# Nanobody variants against a Plasmodiidae Roadblock/LC7 protein

A tryptophan on a helix was the most distinctive residue of this site, offering a broad aromatic face beside strands bearing both nonpolar and polar side chains. The target was a putative Roadblock/LC7 domain-containing protein from Plasmodiidae, and the binder was a nanobody.

Target sequence: MAGSSSEISESLNGWMNNNSSIVSYVLINADGIPLKYNEDVTYEHAVKQASLFSDLLTKTKKCVKELLPQENEFISNLRIRTKKETEYILCNHGDYSLITHQNCKDMQHKKKKIKT

Starting nanobody: EVQLVESGGGVVQPGGSLRLSCAASGFTLQHTFMYWYRQAAGIERELIASIFLGVLIRYVDSVKGRFTISRDNSENTMYLQMNSLRAEDTGLYYCAKGNDISWMPDPSADDIDYWGQGTLVTVSS

All structures and binding changes described here were computational predictions, not laboratory observations. Numbering runs sequentially along each chain and follows no antibody scheme. Each mutant was compared with the working design, meaning the best design up to that point.

## Trp103→Gly

Trp103→Gly in the binder's CDR3 was predicted to be advantageous and became the working design. The tryptophan had rested against target Trp15, Ile89, Cys91 and Thr100, with hydrogen bonds to Gln102 and, through its backbone, Arg79. Glycine only grazed target Cys91 and His93, and the pose shifted. Lost contacts could not explain a gain, but removing the bulky ring may have let the loop settle more comfortably.

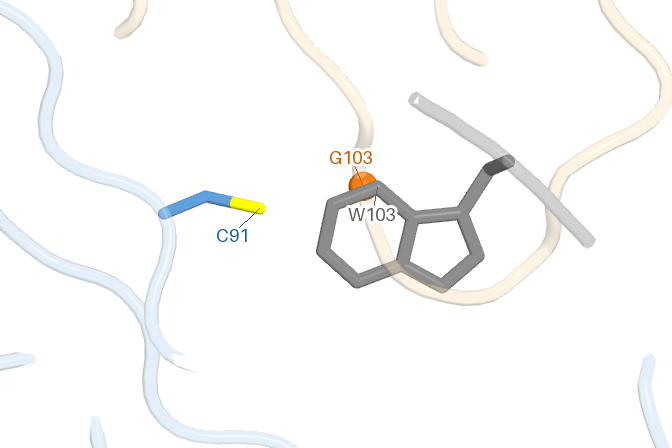
Trp103→Gly near target Cys91, with the old binder overlaid on the new pose, the old side chain gray, the new residue orange and the target blue. Only one of the repeated predictions is pictured each time, with dashes for its possible hydrogen bonds; only those that persist from model to model count as bonds in the text.

## Gln30→Gly/Phe33→Met

Computed binding went up with Gln30→Gly/Phe33→Met in CDR1, and both mutations were carried forward. Glutamine had hydrogen-bonded to target Ser11, and glycine did so through its backbone. Binder position 33 gave up packing against target His93 for a faint contact with Trp15. In the shifted pose, binder His31 bonded to target Glu10, binder Asp106 bonded to target Ser76, and binder Ile101 reached target Leu98. These gains may explain the result, though neither mutation was tested alone.

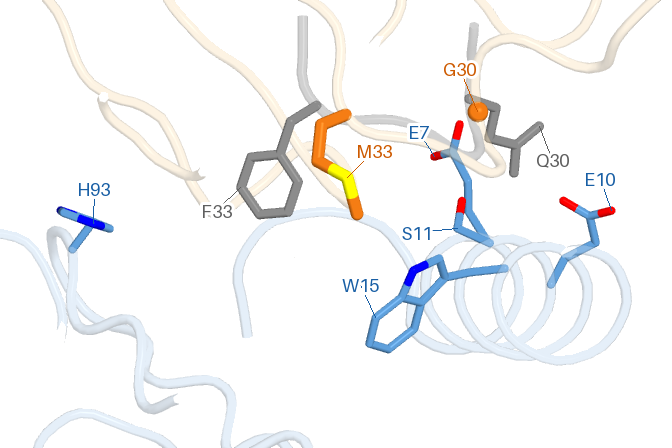
Gln30→Gly/Phe33→Met with target Glu10, Ser11, Trp15 and His93.

## Leu56→Ile/Asp106→Thr

The Leu56→Ile/Asp106→Thr mutant ranked far lower. In CDR2, leucine had nestled against target Tyr96 and Leu98, whereas isoleucine, which branches closer to the backbone, only brushed His93 and Leu98. In CDR3, threonine failed to keep the aspartate's hydrogen bond to target Ser76. Either loss could have been responsible.

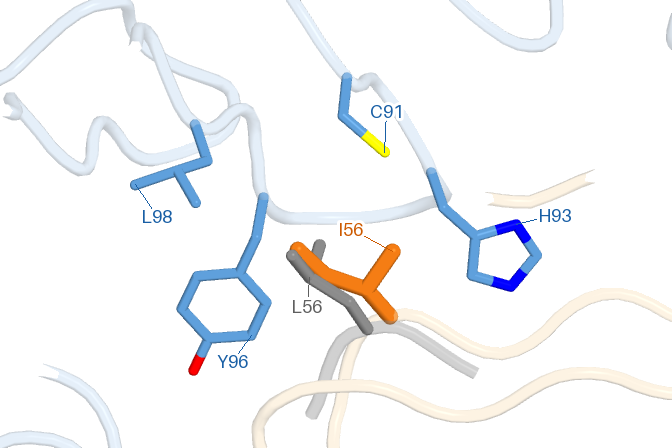
Leu56→Ile beside target His93, Tyr96 and Leu98.

## Gly98→Ser/Asp106→Gln

Predicted affinity decreased with Gly98→Ser/Asp106→Gln in CDR3. Binder position 98 had no stable contact with the target before or after. Glutamine at 106, longer than aspartate and uncharged, lost the bond to target Ser76. That loss was a plausible cause, although replacing a glycine could also have altered the loop's shape.

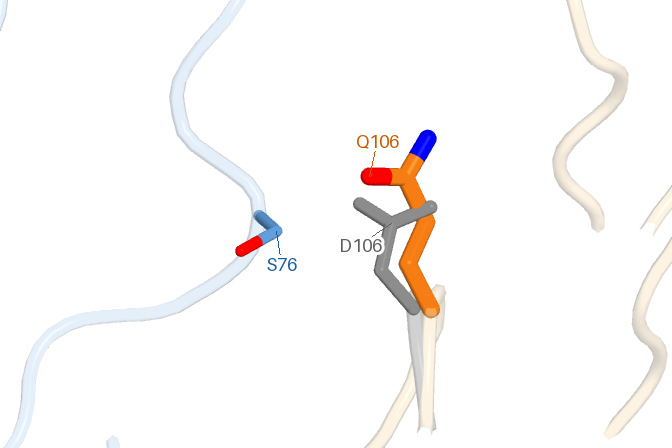
Asp106→Gln near target Ser76.

## Leu56→Glu

Leu56→Glu was predicted to be severely damaging. Glutamate stayed against target Tyr96 and formed hydrogen bonds to His93 and the Gly94 backbone, but it left Leu98. The pose moved, separating binder Phe52 from target Trp15 and breaking the bond from binder Asp106 to target Ser76. The new polar contacts apparently could not repay the cost of putting a charge on a largely nonpolar patch.

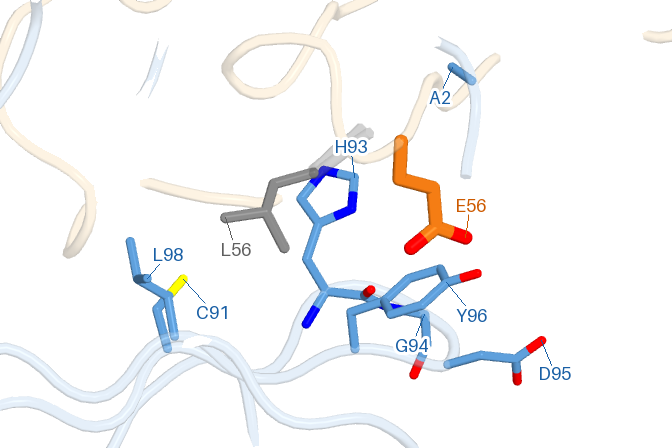
Leu56→Glu among target His93, Gly94, Tyr96 and Leu98.

## Leu53→Phe/Asn99→Leu

With Leu53→Phe/Asn99→Leu, computed binding went down sharply. The CDR2 phenylalanine kept leucine's contacts with target Ser11, Leu12 and Leu98 and added Trp15, while CDR3 position 99 lost a marginal contact with target Asn19. The binder shifted, its Ile101 leaving target Trp15 and Leu98 and its His31 losing the bond to target Glu10. The larger ring may have displaced its neighbours, but its effect was not isolated.

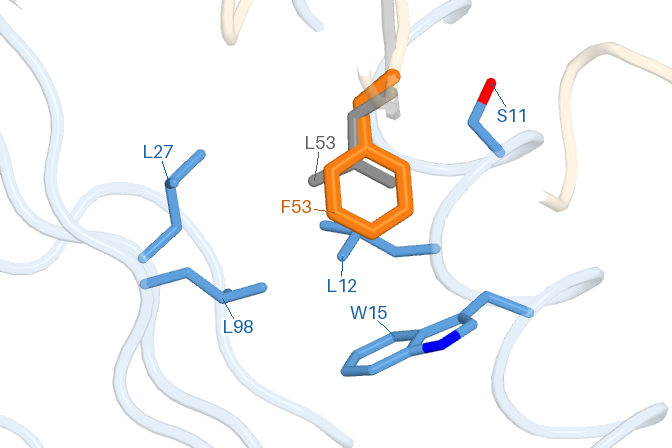
Leu53→Phe with target Ser11, Leu12, Trp15 and Leu98.

## Asp100→Thr/Met104→Thr

The CDR3 pair Asp100→Thr/Met104→Thr ranked much lower than the working design. Binder position 100 lost its hydrogen bond to target Gln102, and position 104 exchanged a backbone bond to target Asn77 for a bond to Ser76. As the pose changed, binder Ser102 also released target Asn77, and binder Ile101 lost some packing. The branched threonines may have disfavored the loop shape that suited this edge of the target.

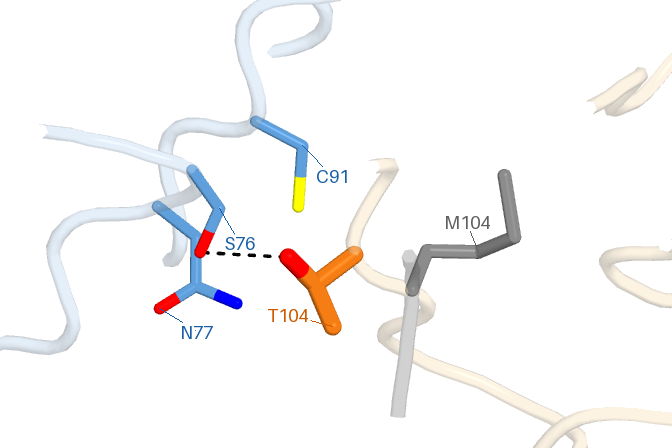
Met104→Thr near target Ser76, Asn77 and Cys91.

## Gly30→Phe/Asp100→Leu

Gly30→Phe/Asp100→Leu decreased predicted affinity. Phenylalanine preserved the backbone bond to target Ser11 and added packing against Glu7, but leucine's side chain could not hydrogen-bond to target Gln102. Bonds from binder His31 to target Glu10 and from binder Ser102 to target Arg79 also disappeared. The polar losses seemingly outweighed the added packing.

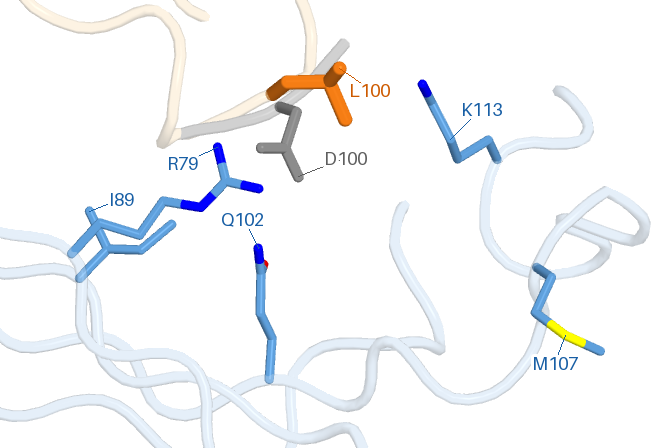
Asp100→Leu with target Arg79, Ile89 and Gln102.

## Phe52→His

The single mutation Phe52→His in CDR2 was predicted to be highly damaging. Phenylalanine had lain against target Trp15 and Leu98. The mutant could not be placed reliably on the target, so its contacts were unknown. Histidine is smaller and more polar, and it probably matched this hydrophobic surface poorly.

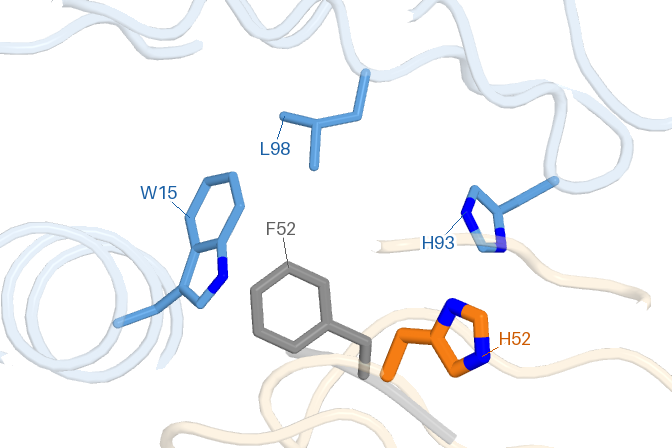
Phe52→His with target Trp15, His93 and Leu98.

## Val55→Gly/Met104→Phe

Computed binding went down steeply for Val55→Gly/Met104→Phe. The CDR2 valine had leaned on target Tyr96, and the methionine's backbone had bonded to target Asn77. No trustworthy arrangement of the complex emerged afterwards, and this mutant alone could not show which mutation was at fault.

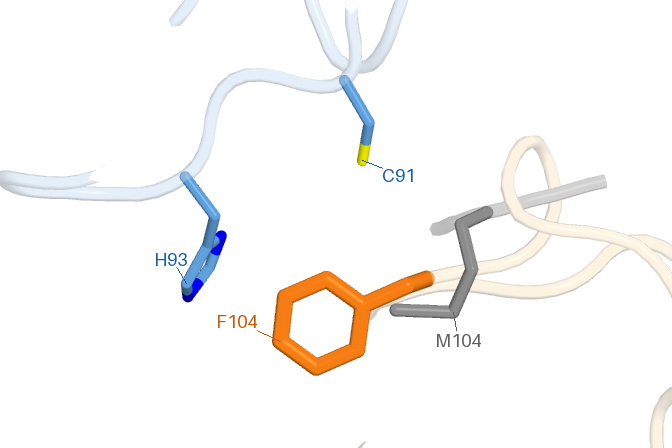
Met104→Phe, from the pair with Val55→Gly, near target Cys91 and His93.

## Arg58→Gln/Met104→Phe

Arg58→Gln/Met104→Phe greatly increased predicted affinity, and this mutant became the working design. In CDR2, arginine had only skimmed target Glu73 and His93, and glutamine retained a light touch on His93. Binder Phe104 kept the backbone bond to target Asn77, while binder Asp106 gained packing against target Ser76. These small differences did not explain so large a gain, and neither mutation could be credited separately.

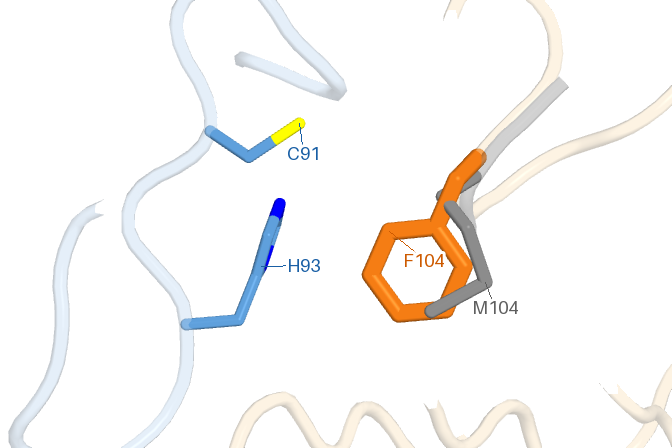
Met104→Phe, from the pair with Arg58→Gln, near target Cys91 and His93.

## Val55→Gly

On its own, Val55→Gly ranked far lower. Valine had packed against target Ile8 and Tyr96, spanning helix and strand, whereas glycine made only a glancing contact with target Met1. Lost hydrophobic packing, perhaps with a looser loop, was the likely cause. This also suggested that removing the valine had harmed the earlier Val55→Gly/Met104→Phe mutant.

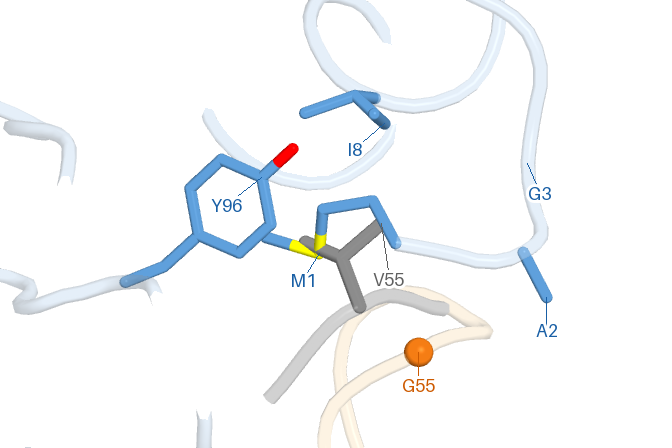
Val55→Gly with target Met1, Ile8 and Tyr96.

## Gln58→Tyr/Asp106→Gly

Gln58→Tyr/Asp106→Gly was predicted to be very damaging. Tyrosine, like glutamine, scarcely reached target His93, while glycine gave up both the hydrogen bond and the packing at target Ser76. Binder Asp100 also lost its bond to target Gln102. Every replacement of binder Asp106 had lost the Ser76 bond and ranked lower, which suggested that the aspartate mattered, although each came with a second mutation.

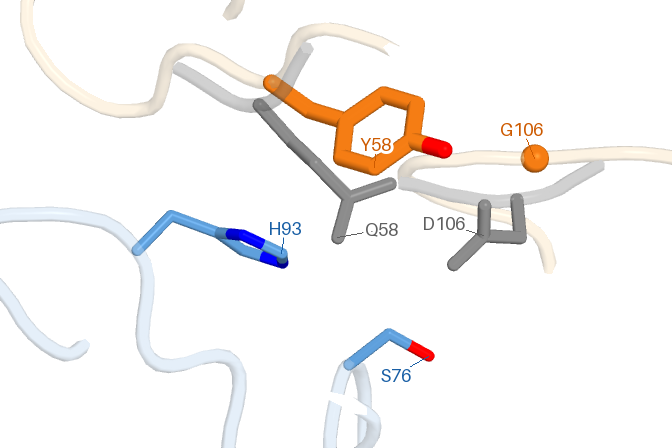
Gln58→Tyr/Asp106→Gly with target Ser76 and His93.

## Gly30→Tyr/Phe52→Glu

Predicted affinity decreased greatly with Gly30→Tyr/Phe52→Glu. The glycine backbone had bonded to target Ser11, and the phenylalanine had covered target Trp15 and Leu98. The new pose was too uncertain to interpret. Given the histidine result, a charge at binder position 52 was the likelier cause, though the tyrosine could have contributed.

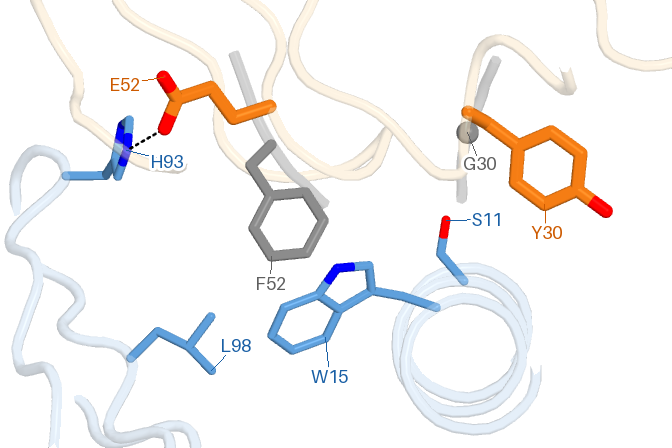
Gly30→Tyr/Phe52→Glu with target Ser11, Trp15, His93 and Leu98.

## Ser102→Gln

Ser102→Gln in the binder's CDR3 was predicted to be tolerated, ranking about the same, and the working design kept serine. Both residues bonded to target Asn77 through their backbone. Glutamine traded packing against target Ile89 for a hydrogen bond to Arg79, apparently an even exchange.

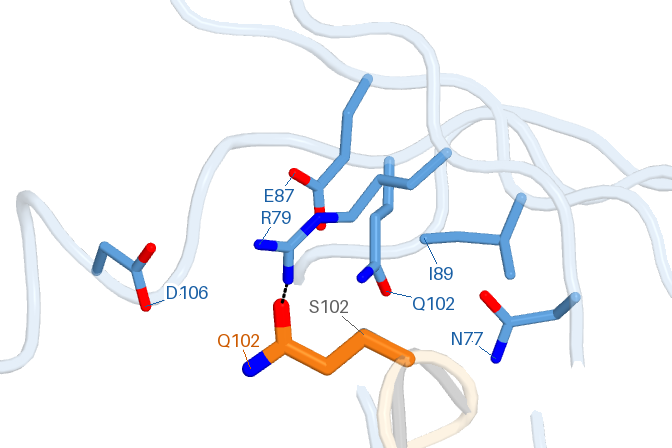
Binder Ser102→Gln with target Asn77, Arg79 and Ile89.

## Gln30→Gly/Phe33→Met/Arg58→Gln/Trp103→Gly/Met104→Phe

The best design overall combined these five mutations and ranked far higher than the starting nanobody.

Final sequence: EVQLVESGGGVVQPGGSLRLSCAASGFTLGHTMMYWYRQAAGIERELIASIFLGVLIQYVDSVKGRFTISRDNSENTMYLQMNSLRAEDTGLYYCAKGNDISGFPDPSADDIDYWGQGTLVTVSS

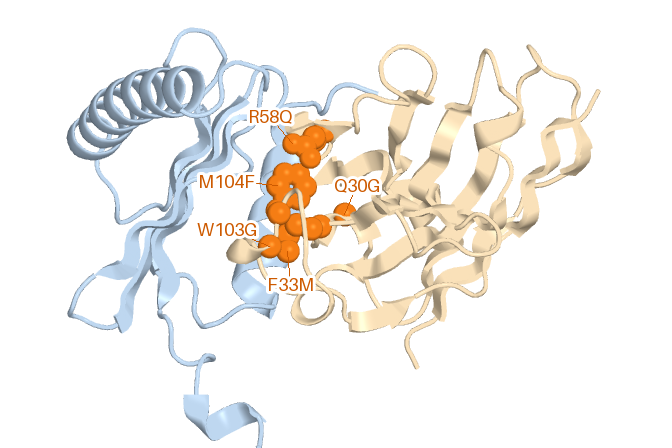
The whole final complex, with the target pale blue, the binder pale orange and the side chains that differ from the start as orange spheres.

## What the target wanted from a binder

The predictions favored a hydrophobic CDR2. Binder Phe52 lay on target Trp15 and Leu98, binder Val55 on target Ile8 and Tyr96, and binder Leu56 on target Tyr96 and Leu98. Single mutations gave the clearest warnings here: avoid a polar ring at 52, loss of the side chain at 55 and a negative charge at 56. Binder Leu53 and Ile101 extended this packing across the target's helix and strands.

Around that core, the favored design made hydrogen bonds from binder His31, Asp100 and Asp106 to target Glu10, Gln102 and Ser76, respectively. Keeping both short acidic side chains appeared preferable, although that evidence came from paired mutations. Backbone bonds joined binder position 30 to target Ser11, and binder positions 102 and 104 to target Asn77, with serine or glutamine acceptable at 102.

Extra bulk was no dependable route to higher predicted affinity. The predictions preferred glycine to tryptophan at binder position 103 and favored Gln58 with Phe104 as a pair, while mutants that gained contacts at the expense of the existing core ranked lower.